# Antibody Fv designs against yeast BEM2

The target was the GTPase-activating protein BEM2/IPL2 (BEM2) from Saccharomyces cerevisiae.

Target sequence: VPLEDVCERENTLIPTIVVKLLEEIELRGLDEVGLYRIPGSIGSINALKNAFDEEGATDNSFTLEDDRWFEVNAIAGCFKMYLRELPDSLFSHAMVNDFTDLAIKYKAHAMVNEEYKRMMNELLQKLPTCYYQTLKRIVFHLNKVHQHVVNNKMDASNLAIVFSMSFINQEDLANSMGSRLGAVQTILQDFIKNPNDYF

Starting Fv, numbered sequentially along each chain: VH: EVQLVQSGAEVKKPGATVKISCKVSGYSFTSKWIHWVQQAPGKGLEWMGWIEPSDSYTYYNQKFKDKATITADKSTDTAYMELSSLRSEDTAVYFCARLPYKDFWNYFDYWGQGTLVTVSS VL: DIQMTQSPSSVSASVGDRVTITCRASQDIRNYLAWYQQKPGKAPKLLIYRASNLQSGVPSRFSGSGSGTDFTLTISSLQPEDFATYYCQQYDKYTFGGGTKVEIK

Every structure and binding effect described here was predicted by computation, not measured.

## Design 1: VH E52S

VH Glu52 in CDR-H2, which only grazed target Arg37, was changed to serine. Predicted binding was far weaker than for the starting design, which remained the current lead. The complex could not be modelled reliably. Even a loosely placed negative charge may have mattered beside that arginine.

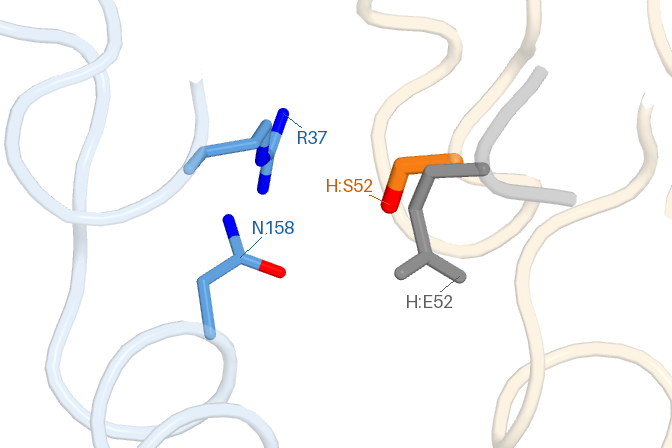
VH E52S with target Arg37 and Asn158, showing the old side chain in gray, the new one in orange and target residues in blue. Dashes in these pictures mark polar contacts in a single prediction; the text goes by what most predictions agree on, which may be fewer bonds.

## Design 2: VH D103E / VL D92K

VH Asp103 in CDR-H3, salt-bridged to target Lys80 and Arg84, became glutamate. VL Asp92 in CDR-L3, which lay against target Ile42 and hydrogen-bonded to its backbone, became lysine. This design was expected to be a much weaker binder than the current lead and was dropped. Its placement was uncertain, and the effects of the longer acid and the charge reversal could not be separated.

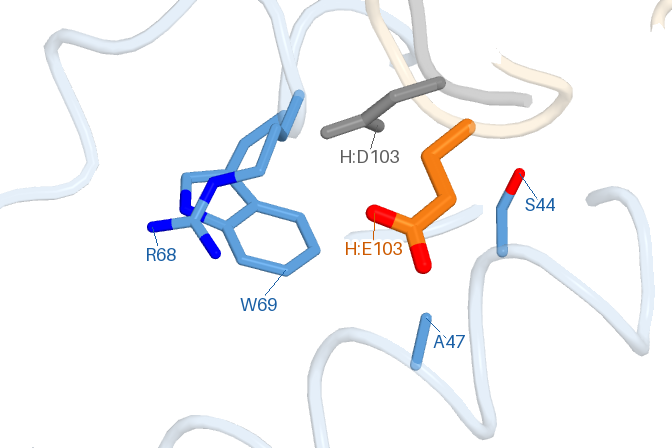
VH D103E, with the old binder laid onto the new pose, and target Ser44, Ala47, Arg68 and Trp69.

## Design 3: VH W105A

Alanine replaced VH Trp105, a CDR-H3 residue nestled against target Ile45, Gly77, Lys80 and Met81. Predicted binding was far weaker, so tryptophan stayed. No dependable binding mode emerged. A methyl group probably could not fill the space that the indole ring had occupied over these helical residues.

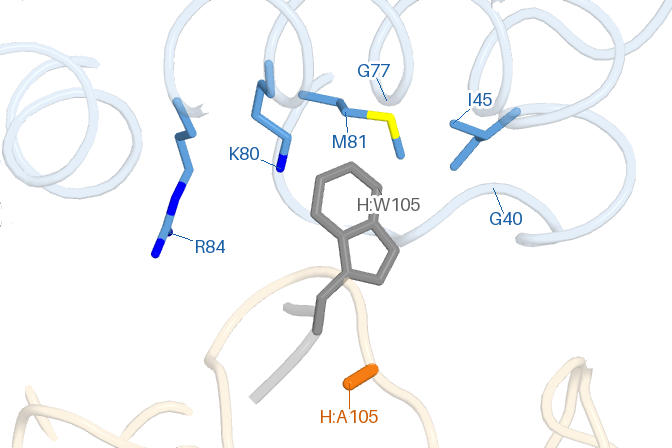
VH W105A with target Ile45, Gly77, Lys80 and Met81.

## Design 4: VH Y57R/D103E

VH Tyr57, which rested on target Arg37 and Ile38, became arginine, while VH Asp103, the partner of target Lys80 and Arg84, became glutamate. The pair gave much weaker predicted binding and was discarded. The model found no trustworthy pose. Arginine may have been repelled by target Arg37. VH D103E, shared with design 2, was also suspect, although it was never tested alone.

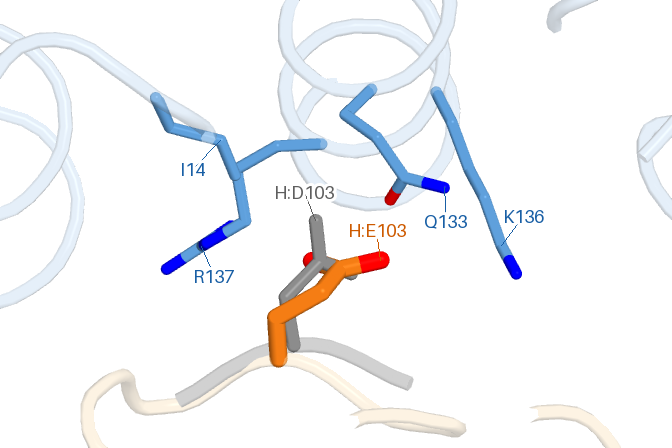
VH D103E, with the old binder laid onto the new pose, and target Ile14, Gln133, Lys136 and Arg137.

## Design 5: VH E52D

VH Glu52, in marginal contact with target Arg37, was shortened to aspartate. Predicted binding was slightly stronger, and this design became the current lead. VH Asp52 formed a salt bridge with the arginine. Together with the serine result, this suggested that the position needed an acid and that the shorter one placed its charge better.

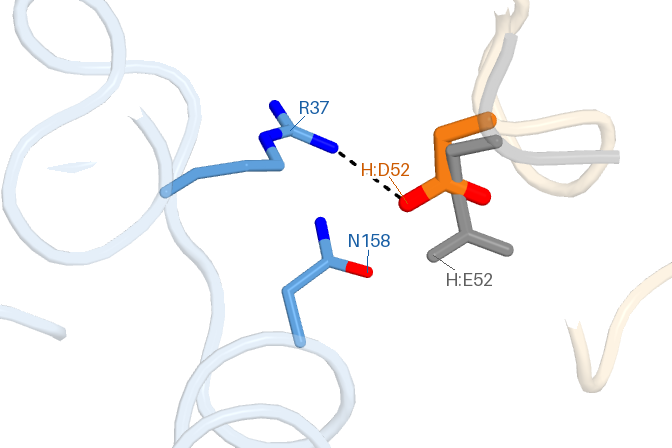
VH E52D with target Arg37 and Asn158.

## Design 6: VH D103V

Valine took the place of VH Asp103, which bridged target Lys80 and Arg84. The result was expected to be a far weaker binder than the current lead and was not kept. Its contacts could not be assigned with confidence, but a nonpolar side chain would probably have left the two positive charges without their partner.

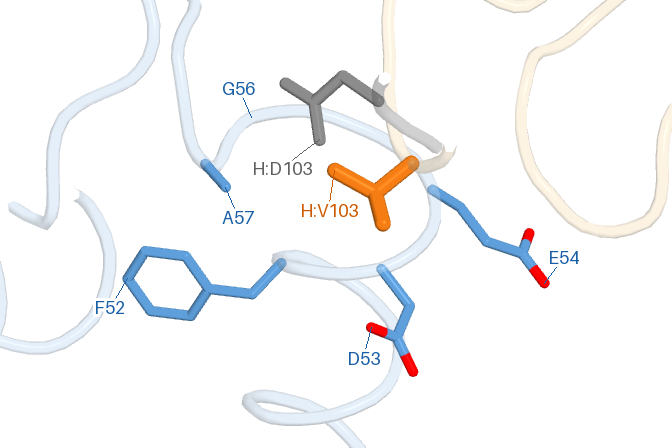
VH D103V, with the old binder laid onto the new pose, and target Phe52, Asp53 and Glu54.

## Design 7: VH D103H

The same VH Asp103, paired with target Lys80 and Arg84, was mutated to histidine. Predicted binding was much weaker, leaving the current lead unchanged. The pose was again unreliable. Histidine is polar but ordinarily carries no negative charge, so polarity alone seemed insufficient at this basic patch.

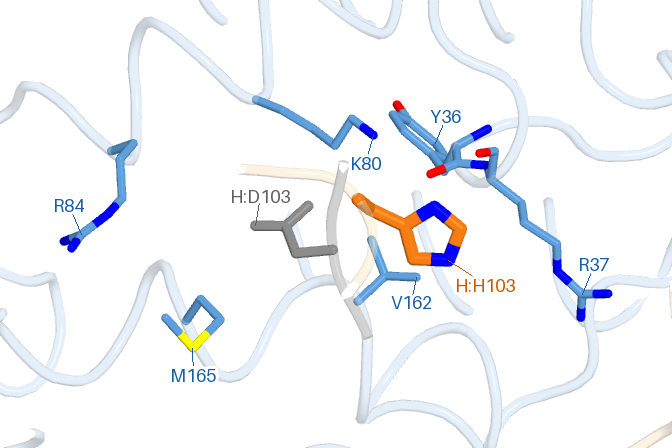
VH D103H with target Tyr36, Arg37, Lys80 and Arg84.

## Design 8: VH K102L

VH Lys102 in CDR-H3, which leaned on target Ile161, became leucine. Predicted binding was about the same, and the mutation was not carried forward. Leucine kept the contact with Ile161. Among other changes, VH Trp33 reached target Val162, and the hydrogen bond to target Asn158 passed from VH Asp55 to VH Ser54. Leucine apparently did much the same job as the hydrocarbon stem of lysine.

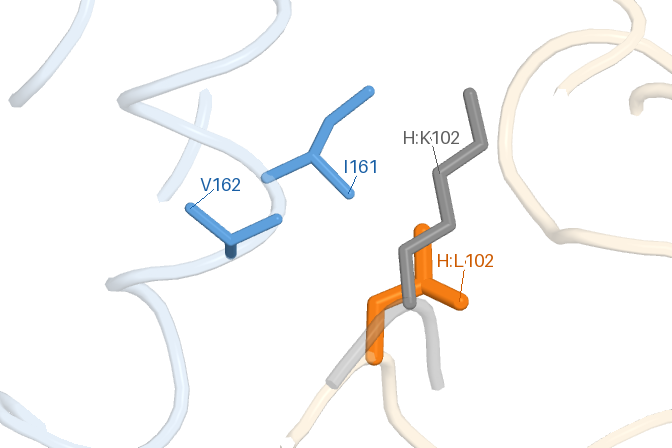
VH K102L with target Ile161 and Val162.

## Design 9: VH K102S

VH Lys102, still against target Ile161, was changed to serine. This design was expected to be a stronger binder and became the current lead, retaining VH E52D.

Serine only brushed target Ile161 and Val162. Elsewhere, VH Trp33 gained contact with target Val162 and VH Tyr107 hydrogen-bonded to target Gln170, while some contacts with target Leu173, Met81 and the Ile42 backbone were lost. Because leucine had also removed the charge without benefit, serine's small size or polarity was the likelier cause, perhaps letting its neighbors settle differently.

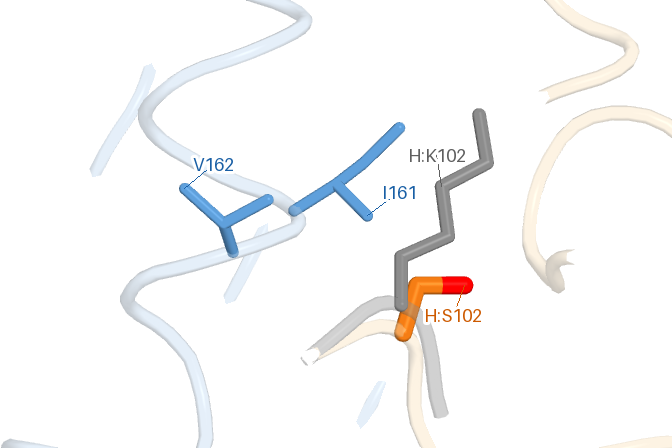
VH K102S with target Ile161 and Val162.

## Design 10: VH W33E/W50Q

VH Trp33 and VH Trp50 both lay against target Arg37, with the former also touching target Val162. They became glutamate and glutamine, respectively. Predicted binding was far weaker, and both tryptophans were retained.

Neither new residue held a consistent contact with the target. The Fv shifted, and VH Asp103 lost its salt bridge to target Lys80. An extra acid and an amide apparently could not replace the aromatic surfaces around the arginine, though the share of each mutation was unknown.

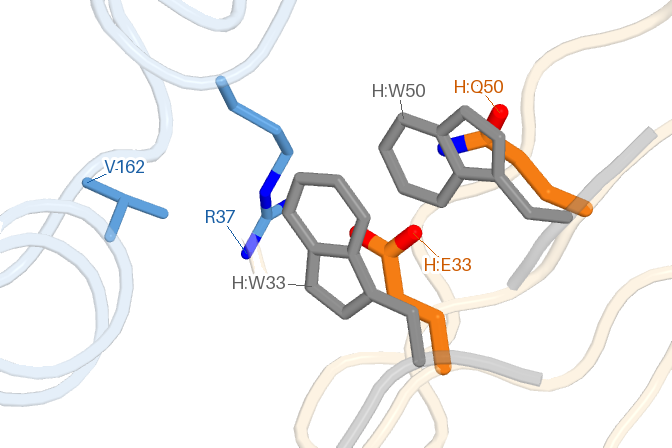
VH W33E/W50Q with target Arg37 and Val162.

## Design 11: VH K32Y / VL R50D

VH Lys32 in CDR-H1, which scarcely reached target Leu181, became tyrosine. VL Arg50 in CDR-L2, salt-bridged to target Glu171 in the current lead, became aspartate. Predicted binding was stronger, and this design took over as the current lead.

The tyrosine packed against target Leu181, and the aspartate formed a salt bridge with target Arg84. VH Asp103 gave up its own bridge to that arginine, which gained a hydrogen bond with VH Tyr101. VH Ser31 also hydrogen-bonded to target Gln185. Better cover of the leucine and a better charge match at the arginine were both plausible causes, but neither mutation was tested alone.

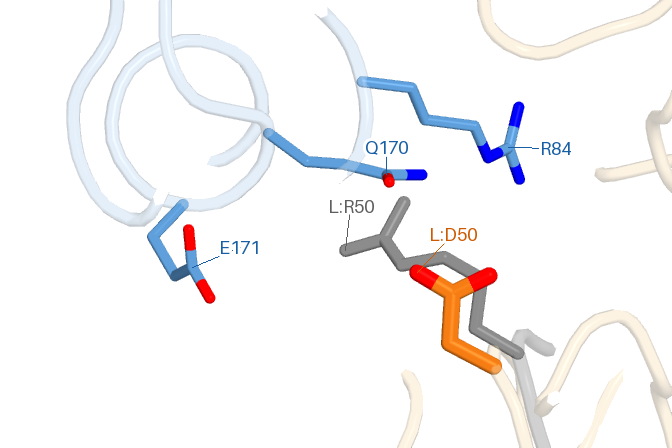
VL R50D with target Arg84, Gln170 and Glu171.

## Design 12: VH P100L

Leucine replaced VH Pro100 in CDR-H3, which skimmed target Gln170, Leu173 and Leu181. Predicted binding was essentially unchanged, so proline stayed. Leucine made closer contact with target Gln170 and Leu173, while VH Tyr101 traded its hydrogen bond with target Arg84 for one with the backbone of target Ile168. The gains and losses may have cancelled.

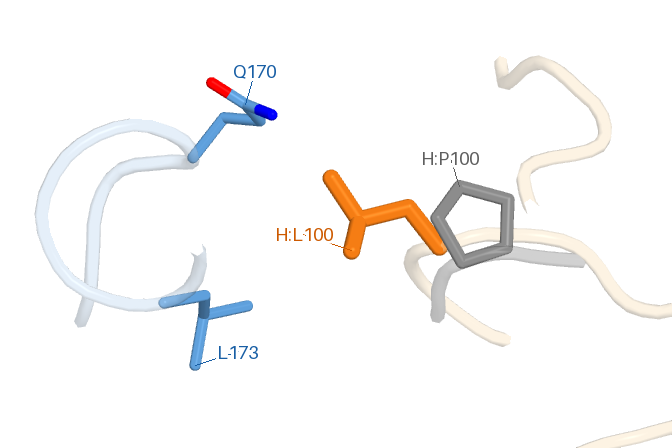
VH P100L with target Gln170 and Leu173.

## Design 13: VH Y32L / VL Y49H

VH Tyr32, on target Leu181, became leucine, and the framework residue VL Tyr49, on target Gln170, became histidine. The design was expected to bind about as strongly as the current lead and was not adopted. Leucine preserved the packing with target Leu181. Histidine hardly reached target Gln170, but VH Tyr101 picked up a contact there. This suggested that an aliphatic side chain could also serve at VH position 32.

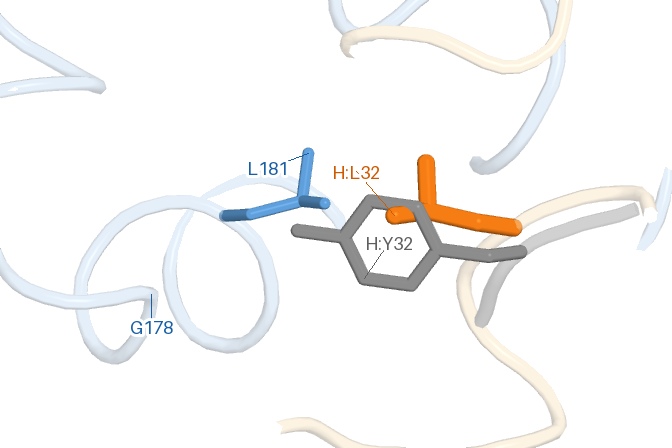
VH Y32L with target Gly178 and Leu181.

## Design 14: VH Y57W / VL Y49Q

VH Tyr57, against target Arg37 and Ile38, became tryptophan, and VL Tyr49, against target Gln170, became glutamine. Predicted binding stayed about level, and the current lead stood. Tryptophan kept both contacts and added target Gly34, while glutamine hydrogen-bonded to target Gln170. VH Tyr101 again switched its hydrogen bond from target Arg84 to the Ile168 backbone. The contacts did not show why the larger ring brought no net gain.

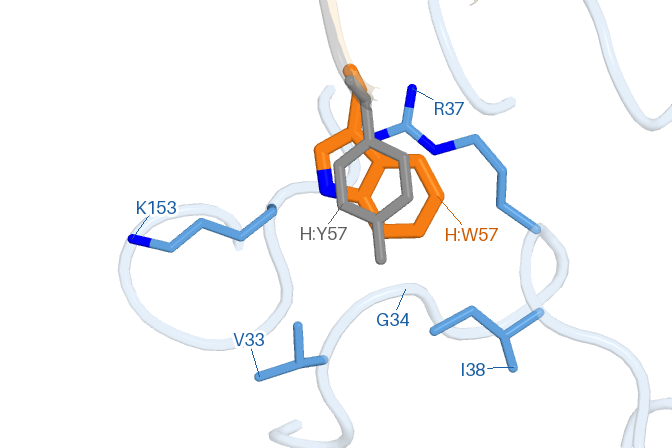
VH Y57W with target Gly34, Arg37 and Ile38.

## Final design: VH K32Y/E52D/K102S / VL R50D

Design 11 was the best overall and was expected to be a far stronger binder than the starting Fv. Its interface was modelled with confidence.

Final sequence: VH: EVQLVQSGAEVKKPGATVKISCKVSGYSFTSYWIHWVQQAPGKGLEWMGWIDPSDSYTYYNQKFKDKATITADKSTDTAYMELSSLRSEDTAVYFCARLPYSDFWNYFDYWGQGTLVTVSS VL: DIQMTQSPSSVSASVGDRVTITCRASQDIRNYLAWYQQKPGKAPKLLIYDASNLQSGVPSRFSGSGSGTDFTLTISSLQPEDFATYYCQQYDKYTFGGGTKVEIK

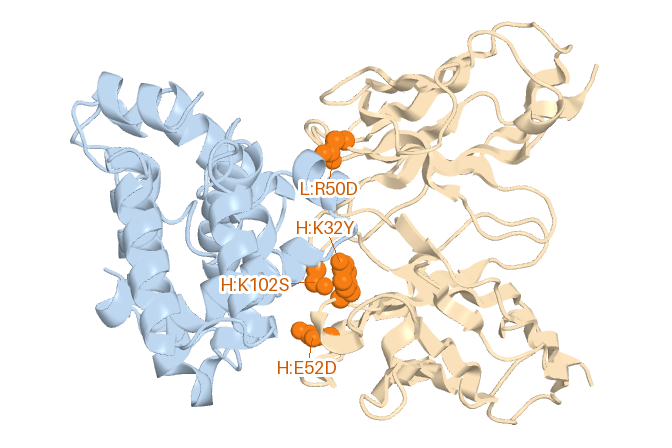
The final complex, with the target in pale blue, the Fv in pale orange and side chains that differ from the start as orange spheres.

## What the predictions favored

At the target loop from Arg37 to Pro39, the predictions favored aromatic rings combined with short acids. VH Trp33, Trp50, Tyr57, Tyr59 and Phe104 supplied the packing, while VH Asp52 and Asp55 paired with the arginine.

On the target helices, they favored a large ring at VH 105 over Ile45, Gly77 and Met81, and aspartate at VH 103 facing Lys80. Aspartate at VL 50 near target Arg84 and tyrosine at VH 32 on target Leu181 helped as a pair. Serine suited VH 102 better than lysine or leucine, whereas extra bulk at VH 57 or VH 100 brought no clear gain in the designs tried.

The predictions argued most strongly against removing the acid at VH 52 or VH 103, truncating VH Trp105, or replacing both VH Trp33 and Trp50 with polar residues. Both designs that lengthened VH Asp103 to glutamate also fared poorly, so keeping the charge there may not be enough.